# Interface variants of an antibody Fv against a DUF4248 protein

The starting design is an antibody Fv modelled against a DUF4248 domain-containing protein from Bacteroidaceae.

Target sequence: MFDGLPEKGYICIKTKRTYMENFQIRSYGKSELALCYSPDITESAARRKLMRWIDRKPGLMGAMRAAGYNELSHTFLPLEVKLIVEALGEP

Starting design: VH: QVQLVQSGAEVKKPGSSVKVSCKASGYTFSKSNIHWVRQAPGQGLEWMGIIIPLVDRPYYNQRFKGRVTITADESTSTAYMELSSLRSEDTAVYYCARSNLFDPYLDYWGQGTLVTVSS VL: DIVMTQTPLSLSVTPGQPASISCRSSQSLLHNGFDNYGHWYLQKPGQSPQLLIYKASDRFSGVPDRFSGSGSGTDFTLKISRVEAEDVGVYYCMQLIQYPATFGQGTKLEIK

Structure prediction before any mutation:
Amino acid sequence: MFDGLPEKGYICIKTKRTYMENFQIRSYGKSELALCYSPDITESAARRKLMRWIDRKPGLMGAMRAAGYNELSHTFLPLEVKLIVEALGEP
Amino acid sequence: QVQLVQSGAEVKKPGSSVKVSCKASGYTFSKSNIHWVRQAPGQGLEWMGIIIPLVDRPYYNQRFKGRVTITADESTSTAYMELSSLRSEDTAVYYCARSNLFDPYLDYWGQGTLVTVSS
Amino acid sequence: DIVMTQTPLSLSVTPGQPASISCRSSQSLLHNGFDNYGHWYLQKPGQSPQLLIYKASDRFSGVPDRFSGSGSGTDFTLKISRVEAEDVGVYYCMQLIQYPATFGQGTKLEIK
């Protein structure tokens, strides 16, 4: 029942370069995905930076809300990750 | 050449439903969104909702909540808008229109579909 | 919902003369301090709407350079430097910075 734990997201959190080639669309922690995009800064700085990029991409937050985005959640759902990657590119 | 071709005009009775199709060509269907906009005779434009084919999710104008269903079929590059519980005030031309996935403007429009609701 | 208010609602113009249409939004269309997401459409008689200007000032492909847009925040203007007979129709301003998208009431342009 814990199949949602991200194998590739764990790799992104632990190392900044080695496993970026194997990015997968799945559920990610918000800080987990943020560190994939910005691996060389703090978790909270990476998260704020990613959220700023999302907010600046026109239409992205609207599409995420249509996909069920919950601003109070600690995670992005797979459909939200798909939208983020399409908008910003793979980390 | 981006093109949106809609299904033909319909005459409906009050209380029934209508489903209008919008076939897209000239672009990658999942890289864009389809919006539905209607125009009652002599009136302005009213946005009904959007379908985001990349994630297969709609978003509806609250004015139509519970009556409108917007879907997409990527295999045929076709979007659909279904409006239920029709009333005479739903008589309008219904347009589909495209936006790029994250560009907030409507660049190409279908030819429109007249739906007439009368007893 | 963001209310889009156009003025005037009707315009009668001698061919070759300029025309100007104003649009005011009830909330700022400036996205994150950077882009203004007010757009302009023309609906010619018997036709679907067509995009003229997006993001306040960018001319869409194929739109003649006599059409220009300007404005920021809540106040937007469409200008036609020299009106031609083919410019007849109803002009709409529109926002899609947030859902639901909303349009102005329309401005009918006629040749006199």
């Amino acid at each position: 029942m814990f199949d949602g734990l991200p194998e590739k997201g764990y790799i992104c959190i632990k190392t900044k370069r080695t496993y970026m080639e194997n990015f997968q669309i799945r559920s990610y922690g918000k800080s987990e995905l943020a560190l994939c995009y910005s691996p060389d800064i703090t978790e909270s700085a990476a998260r704020r930076k990613l959220m700023r990029w999302i907010d600046r991409k026109p239409g992205l937050m609207g599409a995420m809300r249509a996909a069920g985005y919950n601003e109070l959640s600690h995670t992005f759902l797979p459909l939200e990750v798909k939208l983020i990657v399409e908008a910003l590119g793979e980390p | 050449q981006v093109q949106l071709v809609q299904s033909g005009a319909e005459v409906k009775k009050p209380g029934s439903s209508v489903k209008v199709s919008c076939k897209a060509s000239g672009y990658t269907f999942s890289k864009s969104n389809i919006h539905w906009v209607r125009q009652a005779p002599g009136q302005g434009l009213e946005w009904m909702g959007i379908i985001i084919p990349l994630v297969d999710r709609p978003y509806y104008n609250q004015r139509f909540k519970g009556r409108v269903t917007i879907t997409a079929d990527e295999s045929t590059s076709t979007a659909y808008m279904e409006l239920s519980s029709l009333r005479s005030e739903d008589t309008a031309v219904y347009y589909c229109a495209r936006s790029n996935l994250f560009d907030p403007y409507l660049d190409y429009w279908g030819q429109g579909t007249l739906v007439t609701v009368s007893s | 919902d963001i209310v889009m208010t156009q003025t005037p609602l009707s315009l009668s113009v001698t061919p070759g003369q300029p025309a100007s249409i104003s649009c005011r939004s009830s909330q700022s269309l400036l996205h994150n301090g950077f882009d203004n997401y007010g757009h302009w459409y023309l609906q010619k008689p018997g036709q679907s709407p067509q995009l003229l200007i997006y993001k306040a000032s960018d001319r869409f492909s194929g739109v003649p350079d006599r059409f220009s847009g300007s404005g920021s925040g809540t106040d937007f203007t469409l200008k036609i430097s020299r009106v031609e007979a083919e410019d007849v129709g109803v002009y709409y301003c529109m926002q899609l910075i947030q859902y639901p998208a909303t349009f102005g009431q329309g401005t009918k342009l006629e040749i006199k």

Numbering is sequential along each chain. All structures and effects on binding are computed with a model, and none is measured.

The Fv sits across a largely helical surface. In CDR-H2, heavy I52, R57 and Y59 cover an alanine patch formed by target A63, A66 and A67, while heavy V55 meets target L79 and L83. Heavy L54 lies against target K82 and E86, and heavy K31 of CDR-H1 forms a salt bridge with that glutamate. From CDR-H3, heavy F102 reaches target K57, L60, L83, E86 and A87. Light H31, N32 and Y37, together with heavy P104, gather around target D55, R56 and the loop residue P58.

Each design is built from and compared with the reference, the best design so far, which is initially the starting design.

## The helical face and its CDR-L1 edge

Heavy V55→L with light N32→R greatly reduces predicted binding. In the reference, the valine rests on target L79 and L83, and the asparagine hydrogen-bonds to the backbone of target D55 beside R56. The variant cannot be placed reliably, but repulsion between the new arginine and target R56 is plausible, as is a poorer fit for leucine.

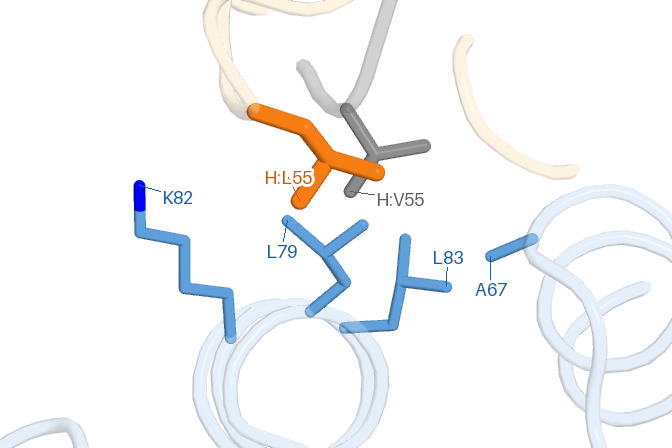
Heavy V55→L beside target A67, L79, K82 and L83, with the old side chain gray, the new one orange and target residues blue. Dashes in these pictures mark polar contacts in a single prediction; some don't hold up in repeat predictions, and the text doesn't count them.

The design carrying heavy R57→E and heavy Y59→V is a poorer predicted binder. Both original residues cover target A66, and the arginine also reaches A67. The new contacts are uncertain, though alanines offer a carboxylate no side-chain partner, and valine may be too short to replace the ring.

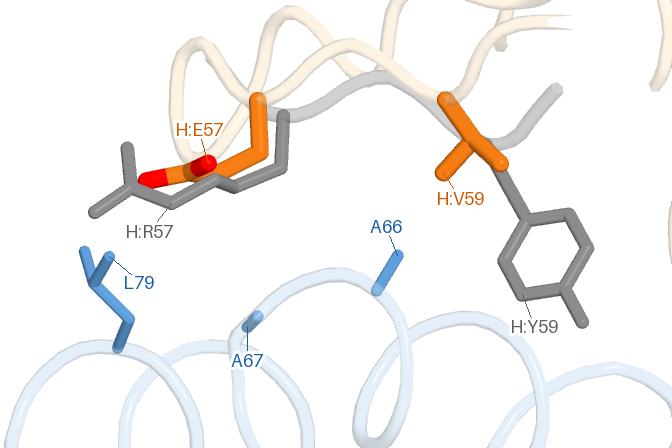
Heavy R57→E and Y59→V near target A66, A67 and L79.

With heavy F102→L and light N32→Y, the modelled interface deteriorates sharply, and no dependable pose emerges. Leucine probably cannot span the surface that phenylalanine covers between target L60 and A87, while tyrosine may disrupt the hydrogen bond to target D55. Either change could account for the loss.

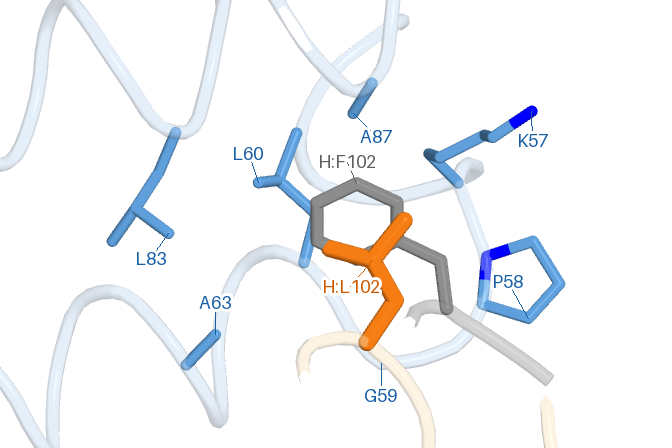
Heavy F102→L among target K57, L60, L83 and A87.

Combining heavy R57→F with light N32→K gives a much poorer predicted binder. Its placement is unresolved, so the fit of a rigid ring over target A66 and A67 is unknown. Lysine, like arginine earlier, would replace a neutral hydrogen-bonding amide with a positive charge next to target R56, a likely penalty.

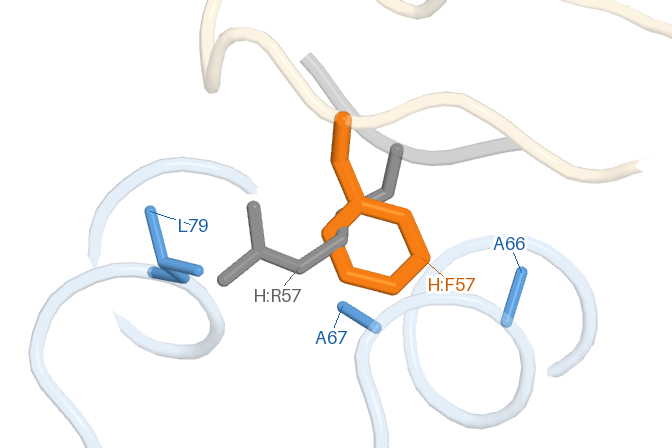
Heavy R57→F near target A66, A67 and L79.

Light H31→Y together with light A101→P strongly reduces predicted binding. The histidine hydrogen-bonds to the backbone of target D55 and leans on P58, whereas the alanine has no persistent target contact. Proline could act indirectly by reshaping CDR-L3, but the pose is uncertain and the two effects cannot be separated.

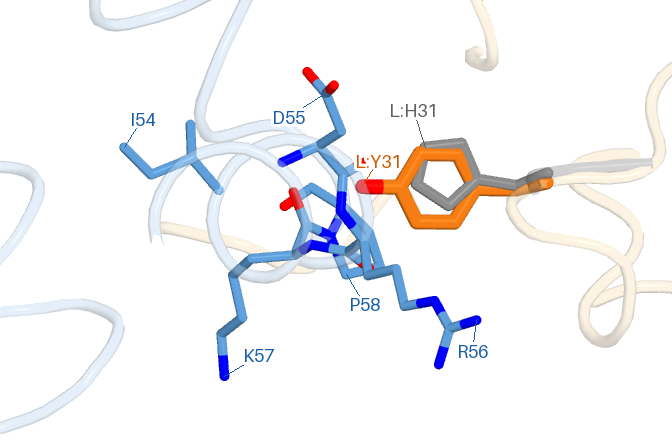
Light H31→Y, overlaid on the reference pose, beside target D55, R56, K57 and P58.

For heavy L54→D with light H31→I, predicted binding is reduced. The model settles on no clear arrangement. Aspartate would bring a negative charge to where leucine lies against target K82 and E86, possibly repelling the glutamate, and the isoleucine side chain cannot hydrogen-bond to target D55.

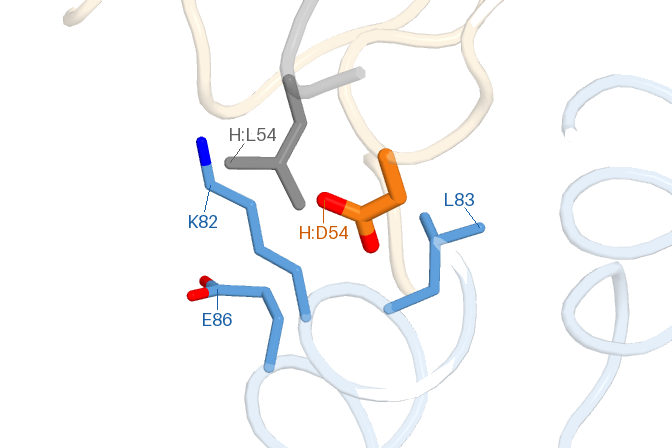
Heavy L54→D, overlaid on the reference pose, beside target K82, L83 and E86.

Heavy Y59→W and light H31→L make the modelled interface deteriorate severely. The new contacts cannot be assigned with confidence. Tryptophan may be too bulky for the tyrosine's place on target A66, and leucine removes the polar ring that engages the backbone of target D55. The starting design remains the reference.

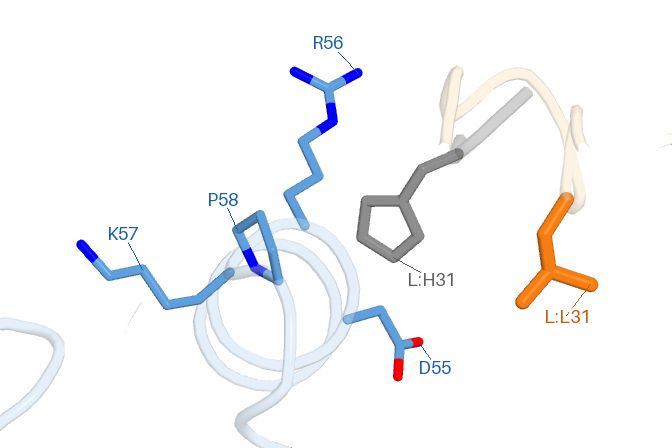
Light H31→L, overlaid on the reference pose, near target D55, R56 and P58.

## The nonpolar surface under CDR-H2 and CDR-H3

With heavy R57→V and heavy P104→L, predicted binding is greatly improved. Valine covers target A66 and A67 as arginine does, plausibly at less cost than a long, charged side chain. Leucine meets target G59, whereas proline meets P58. Elsewhere, heavy V55 gains contact with target K82, and light Y99 leaves target G62. Neither change can be credited alone, and both pass into the new reference.

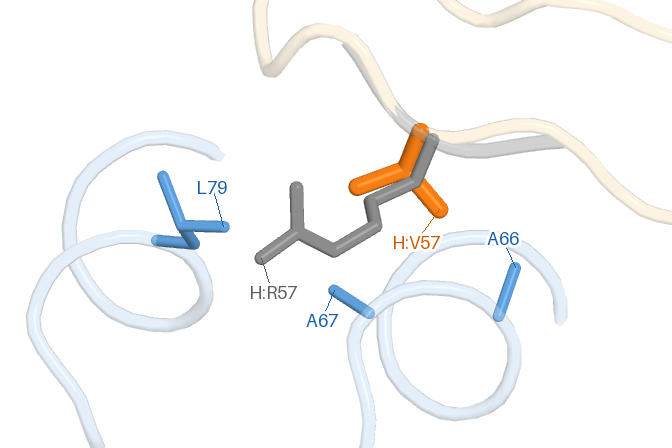
Heavy R57→V near target A66, A67 and L79.

Heavy V55→I with heavy L106→I yields a better predicted binder. Heavy I55 keeps target L79 and L83 but gives up K82, and its extra carbon may fit the leucines more fully while preserving valine's branching near the backbone. Heavy position 106 has no lasting target contact in either form, so any contribution is probably indirect. Heavy L104 now also reaches target P58. This design becomes the reference.

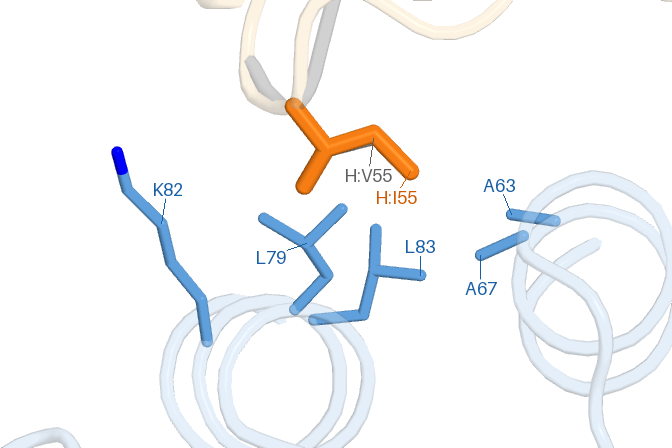
Heavy V55→I beside target L79, K82 and L83.

After heavy P58→A and heavy L104→I, the modelled interface deteriorates. Isoleucine retains target P58 but loses G59, suggesting that leucine's shape reaches further along this loop. The alanine loses the proline's marginal contact with target A66 and may also leave CDR-H2 more flexible.

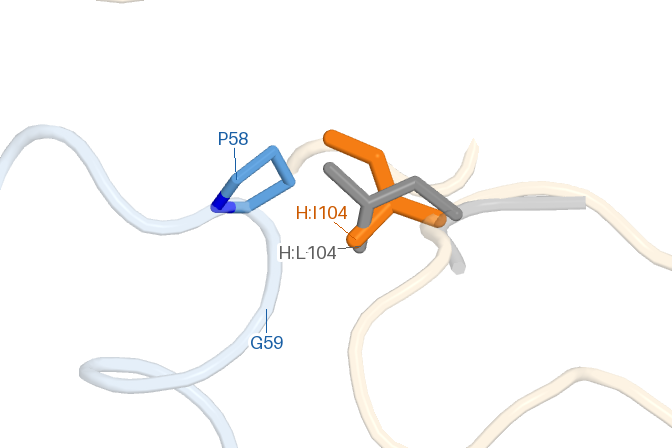
Heavy L104→I beside target P58 and G59.

Pairing heavy L54→K with heavy F102→V sharply reduces predicted binding and leaves the pose undetermined. Valine is much smaller than the ring that bridges target L60, L83 and A87, so a gap is likely. Lysine could pair with target E86, but it would also sit near the like charge of target K82.

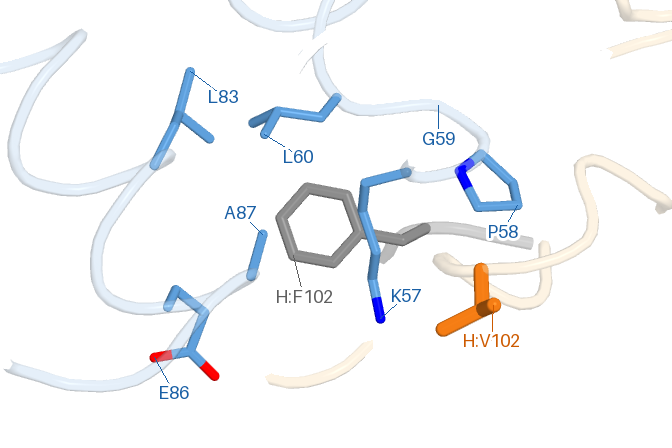
Heavy F102→V, overlaid on the reference pose, among target K57, L60, L83, E86 and A87.

Heavy I52→V plus light Y37→F produces a poorer predicted binder. The shorter valine no longer holds contact with target A63, while phenylalanine rests on target P58, which the tyrosine only grazes. Lost cover of the alanine is a reasonable explanation, although removing the tyrosine hydroxyl may also matter.

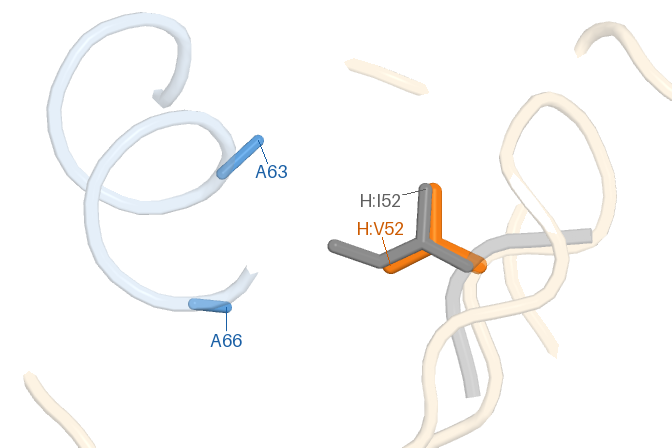
Heavy I52→V near target A63 and A66.

When heavy I55→D accompanies heavy F102→L, predicted binding is greatly reduced. No reliable geometry is available, but both changes would be expected to weaken nonpolar packing. Aspartate puts a charge against target L79 and L83, and leucine offers less surface than the aromatic ring it replaces.

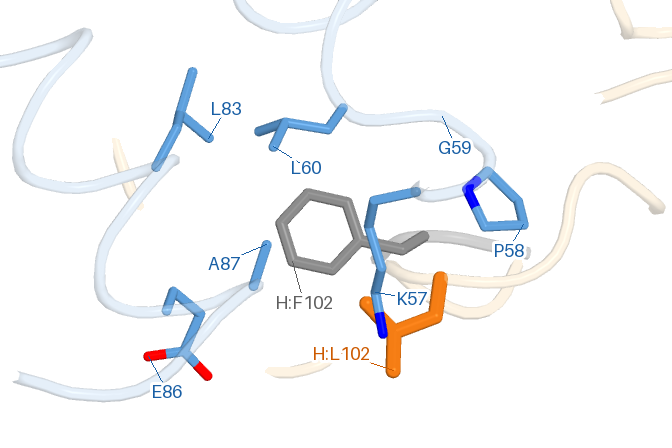
Heavy F102→L, overlaid on the reference pose, among target K57, L60, L83, E86 and A87.

## The target loop and its neighbouring helices

Light G33→N and light F34→G improve the modelled interface. Neither original residue contacts the target consistently. Light N33 now lies against target R56, as does light H31, while light G34 stays free of steady contact. Glycine may let CDR-L1 bend so that the amide can approach the arginine. The gain comes even though heavy L101 loses target E86 and heavy F102 loses target L83. Both changes are carried into the reference.

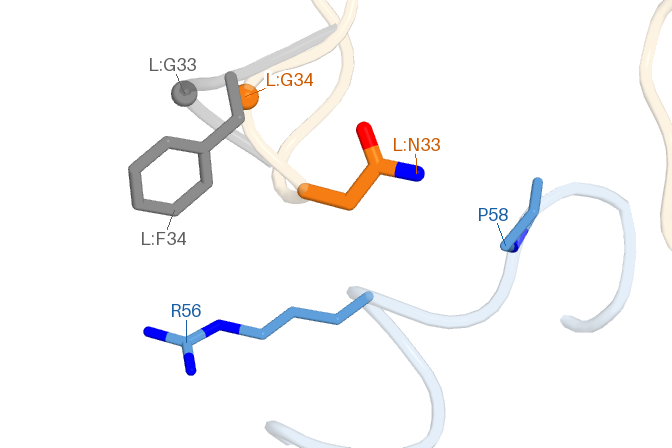
Light G33→N and F34→G near target R56 and P58, with the previous binder overlaid on the new pose.

The design with heavy I55→D and heavy F102→G is a far poorer predicted binder. How it sits is unclear. Glycine removes the whole side chain that lies against target K57, L60, E86 and A87, and aspartate again presents a charge to target L79 and L83, so both nonpolar anchors are probably lost.

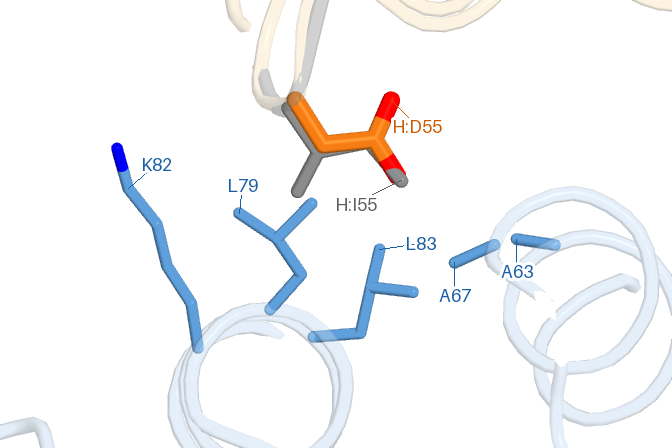
Heavy I55→D, overlaid on the reference pose, beside target L79, K82 and L83.

Heavy L54→Y with heavy V57→Y reduces predicted binding. Heavy Y54 keeps the leucine's contacts, including a backbone hydrogen bond with target K82, and adds a hydrogen bond to target E86. Heavy Y57 covers target A66 and A67, where valine now covers only A66, and heavy F102 regains target L83. These added contacts do not explain the decline.

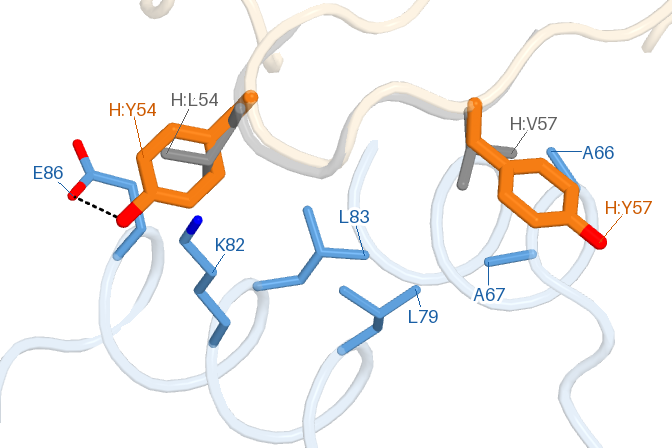
Heavy L54→Y and V57→Y near target A66, A67, K82 and E86.

With light H31→Y and light N33→D, predicted binding is essentially unchanged. Tyrosine stays on target P58 and trades the histidine's contact with R56 for a hydrogen bond to the backbone of target K57. Aspartate only skims target R56 and P58, while light N32 regains its contact with R56 and its hydrogen bond to the backbone of target D55. Gains and losses appear to balance, and the reference is retained.

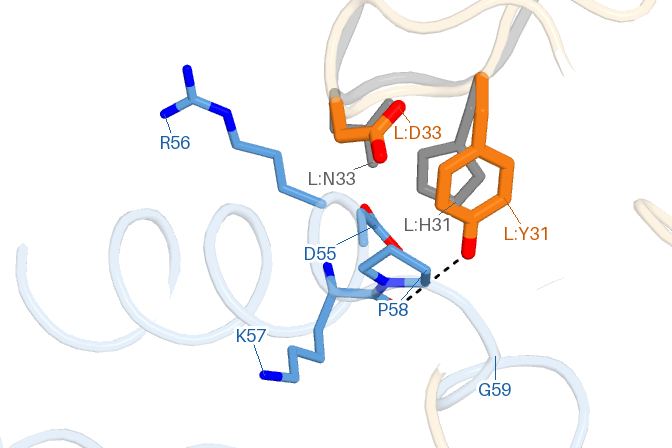
Light H31→Y and N33→D beside target D55, R56, K57 and P58.

Following heavy L104→N and light Y37→H, the modelled interface deteriorates. Asparagine keeps target P58 and hydrogen-bonds to the backbone of G59 instead of packing against it. The smaller histidine only brushes target P58, on which the tyrosine now rests. Light N33 adds a hydrogen bond to the backbone of target R56, but the new polar contacts apparently do not offset the lost nonpolar cover.

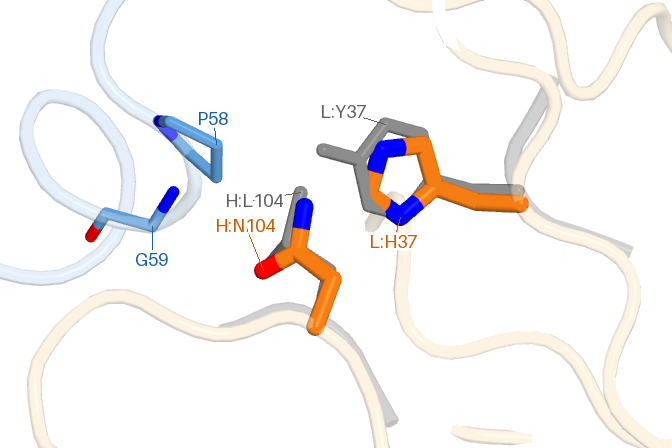
Heavy L104→N and light Y37→H beside target P58 and G59.

## The interface as a whole

The best design of the series carries heavy V55→I, R57→V, P104→L and L106→I, with light G33→N and F34→G. It is a much better predicted binder than the starting design, and its interface is modelled with confidence.

Final design: VH: QVQLVQSGAEVKKPGSSVKVSCKASGYTFSKSNIHWVRQAPGQGLEWMGIIIPLIDVPYYNQRFKGRVTITADESTSTAYMELSSLRSEDTAVYYCARSNLFDLYIDYWGQGTLVTVSS VL: DIVMTQTPLSLSVTPGQPASISCRSSQSLLHNNGDNYGHWYLQKPGQSPQLLIYKASDRFSGVPDRFSGSGSGTDFTLKISRVEAEDVGVYYCMQLIQYPATFGQGTKLEIK

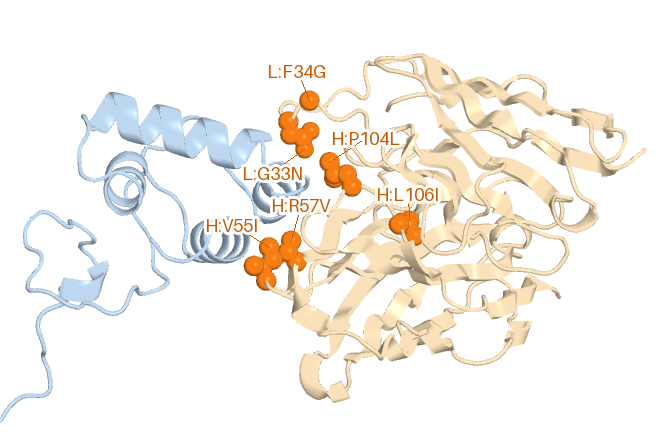
The whole final complex, with the target pale blue, the binder pale orange and the side chains that differ from the starting design as orange spheres.

Because every design combines two changes, preferences at single positions are inferences. On the helical face, the predictions favor nonpolar side chains of matched size: phenylalanine at heavy 102 between target L60 and A87, isoleucine at heavy 55 on target L79 and L83, and heavy I52, V57 and Y59 over the alanine patch. Heavy L54 covers target K82 and E86, and heavy K31, which is never varied, supplies the salt bridge to that glutamate.

Around target P58 and G59, the predictions favor leucine at heavy 104 and tyrosine at light 37. Near target R56 they favor a ring able to hydrogen-bond at light 31, small polar residues at light 32 and 33, and glycine at light 34.

They disfavor a smaller side chain at heavy 102, a charge at heavy 54, 55 or 57, and aromatic rings at heavy 54 and 57. On the light chain, designs with an aliphatic residue at position 31, or a bulky or positively charged one at position 32, are all poorer predicted binders. Extra hydrogen bonds alone are not enough to improve the modelled interface, which appears to depend more on close nonpolar fit bordered by a polar CDR-L1.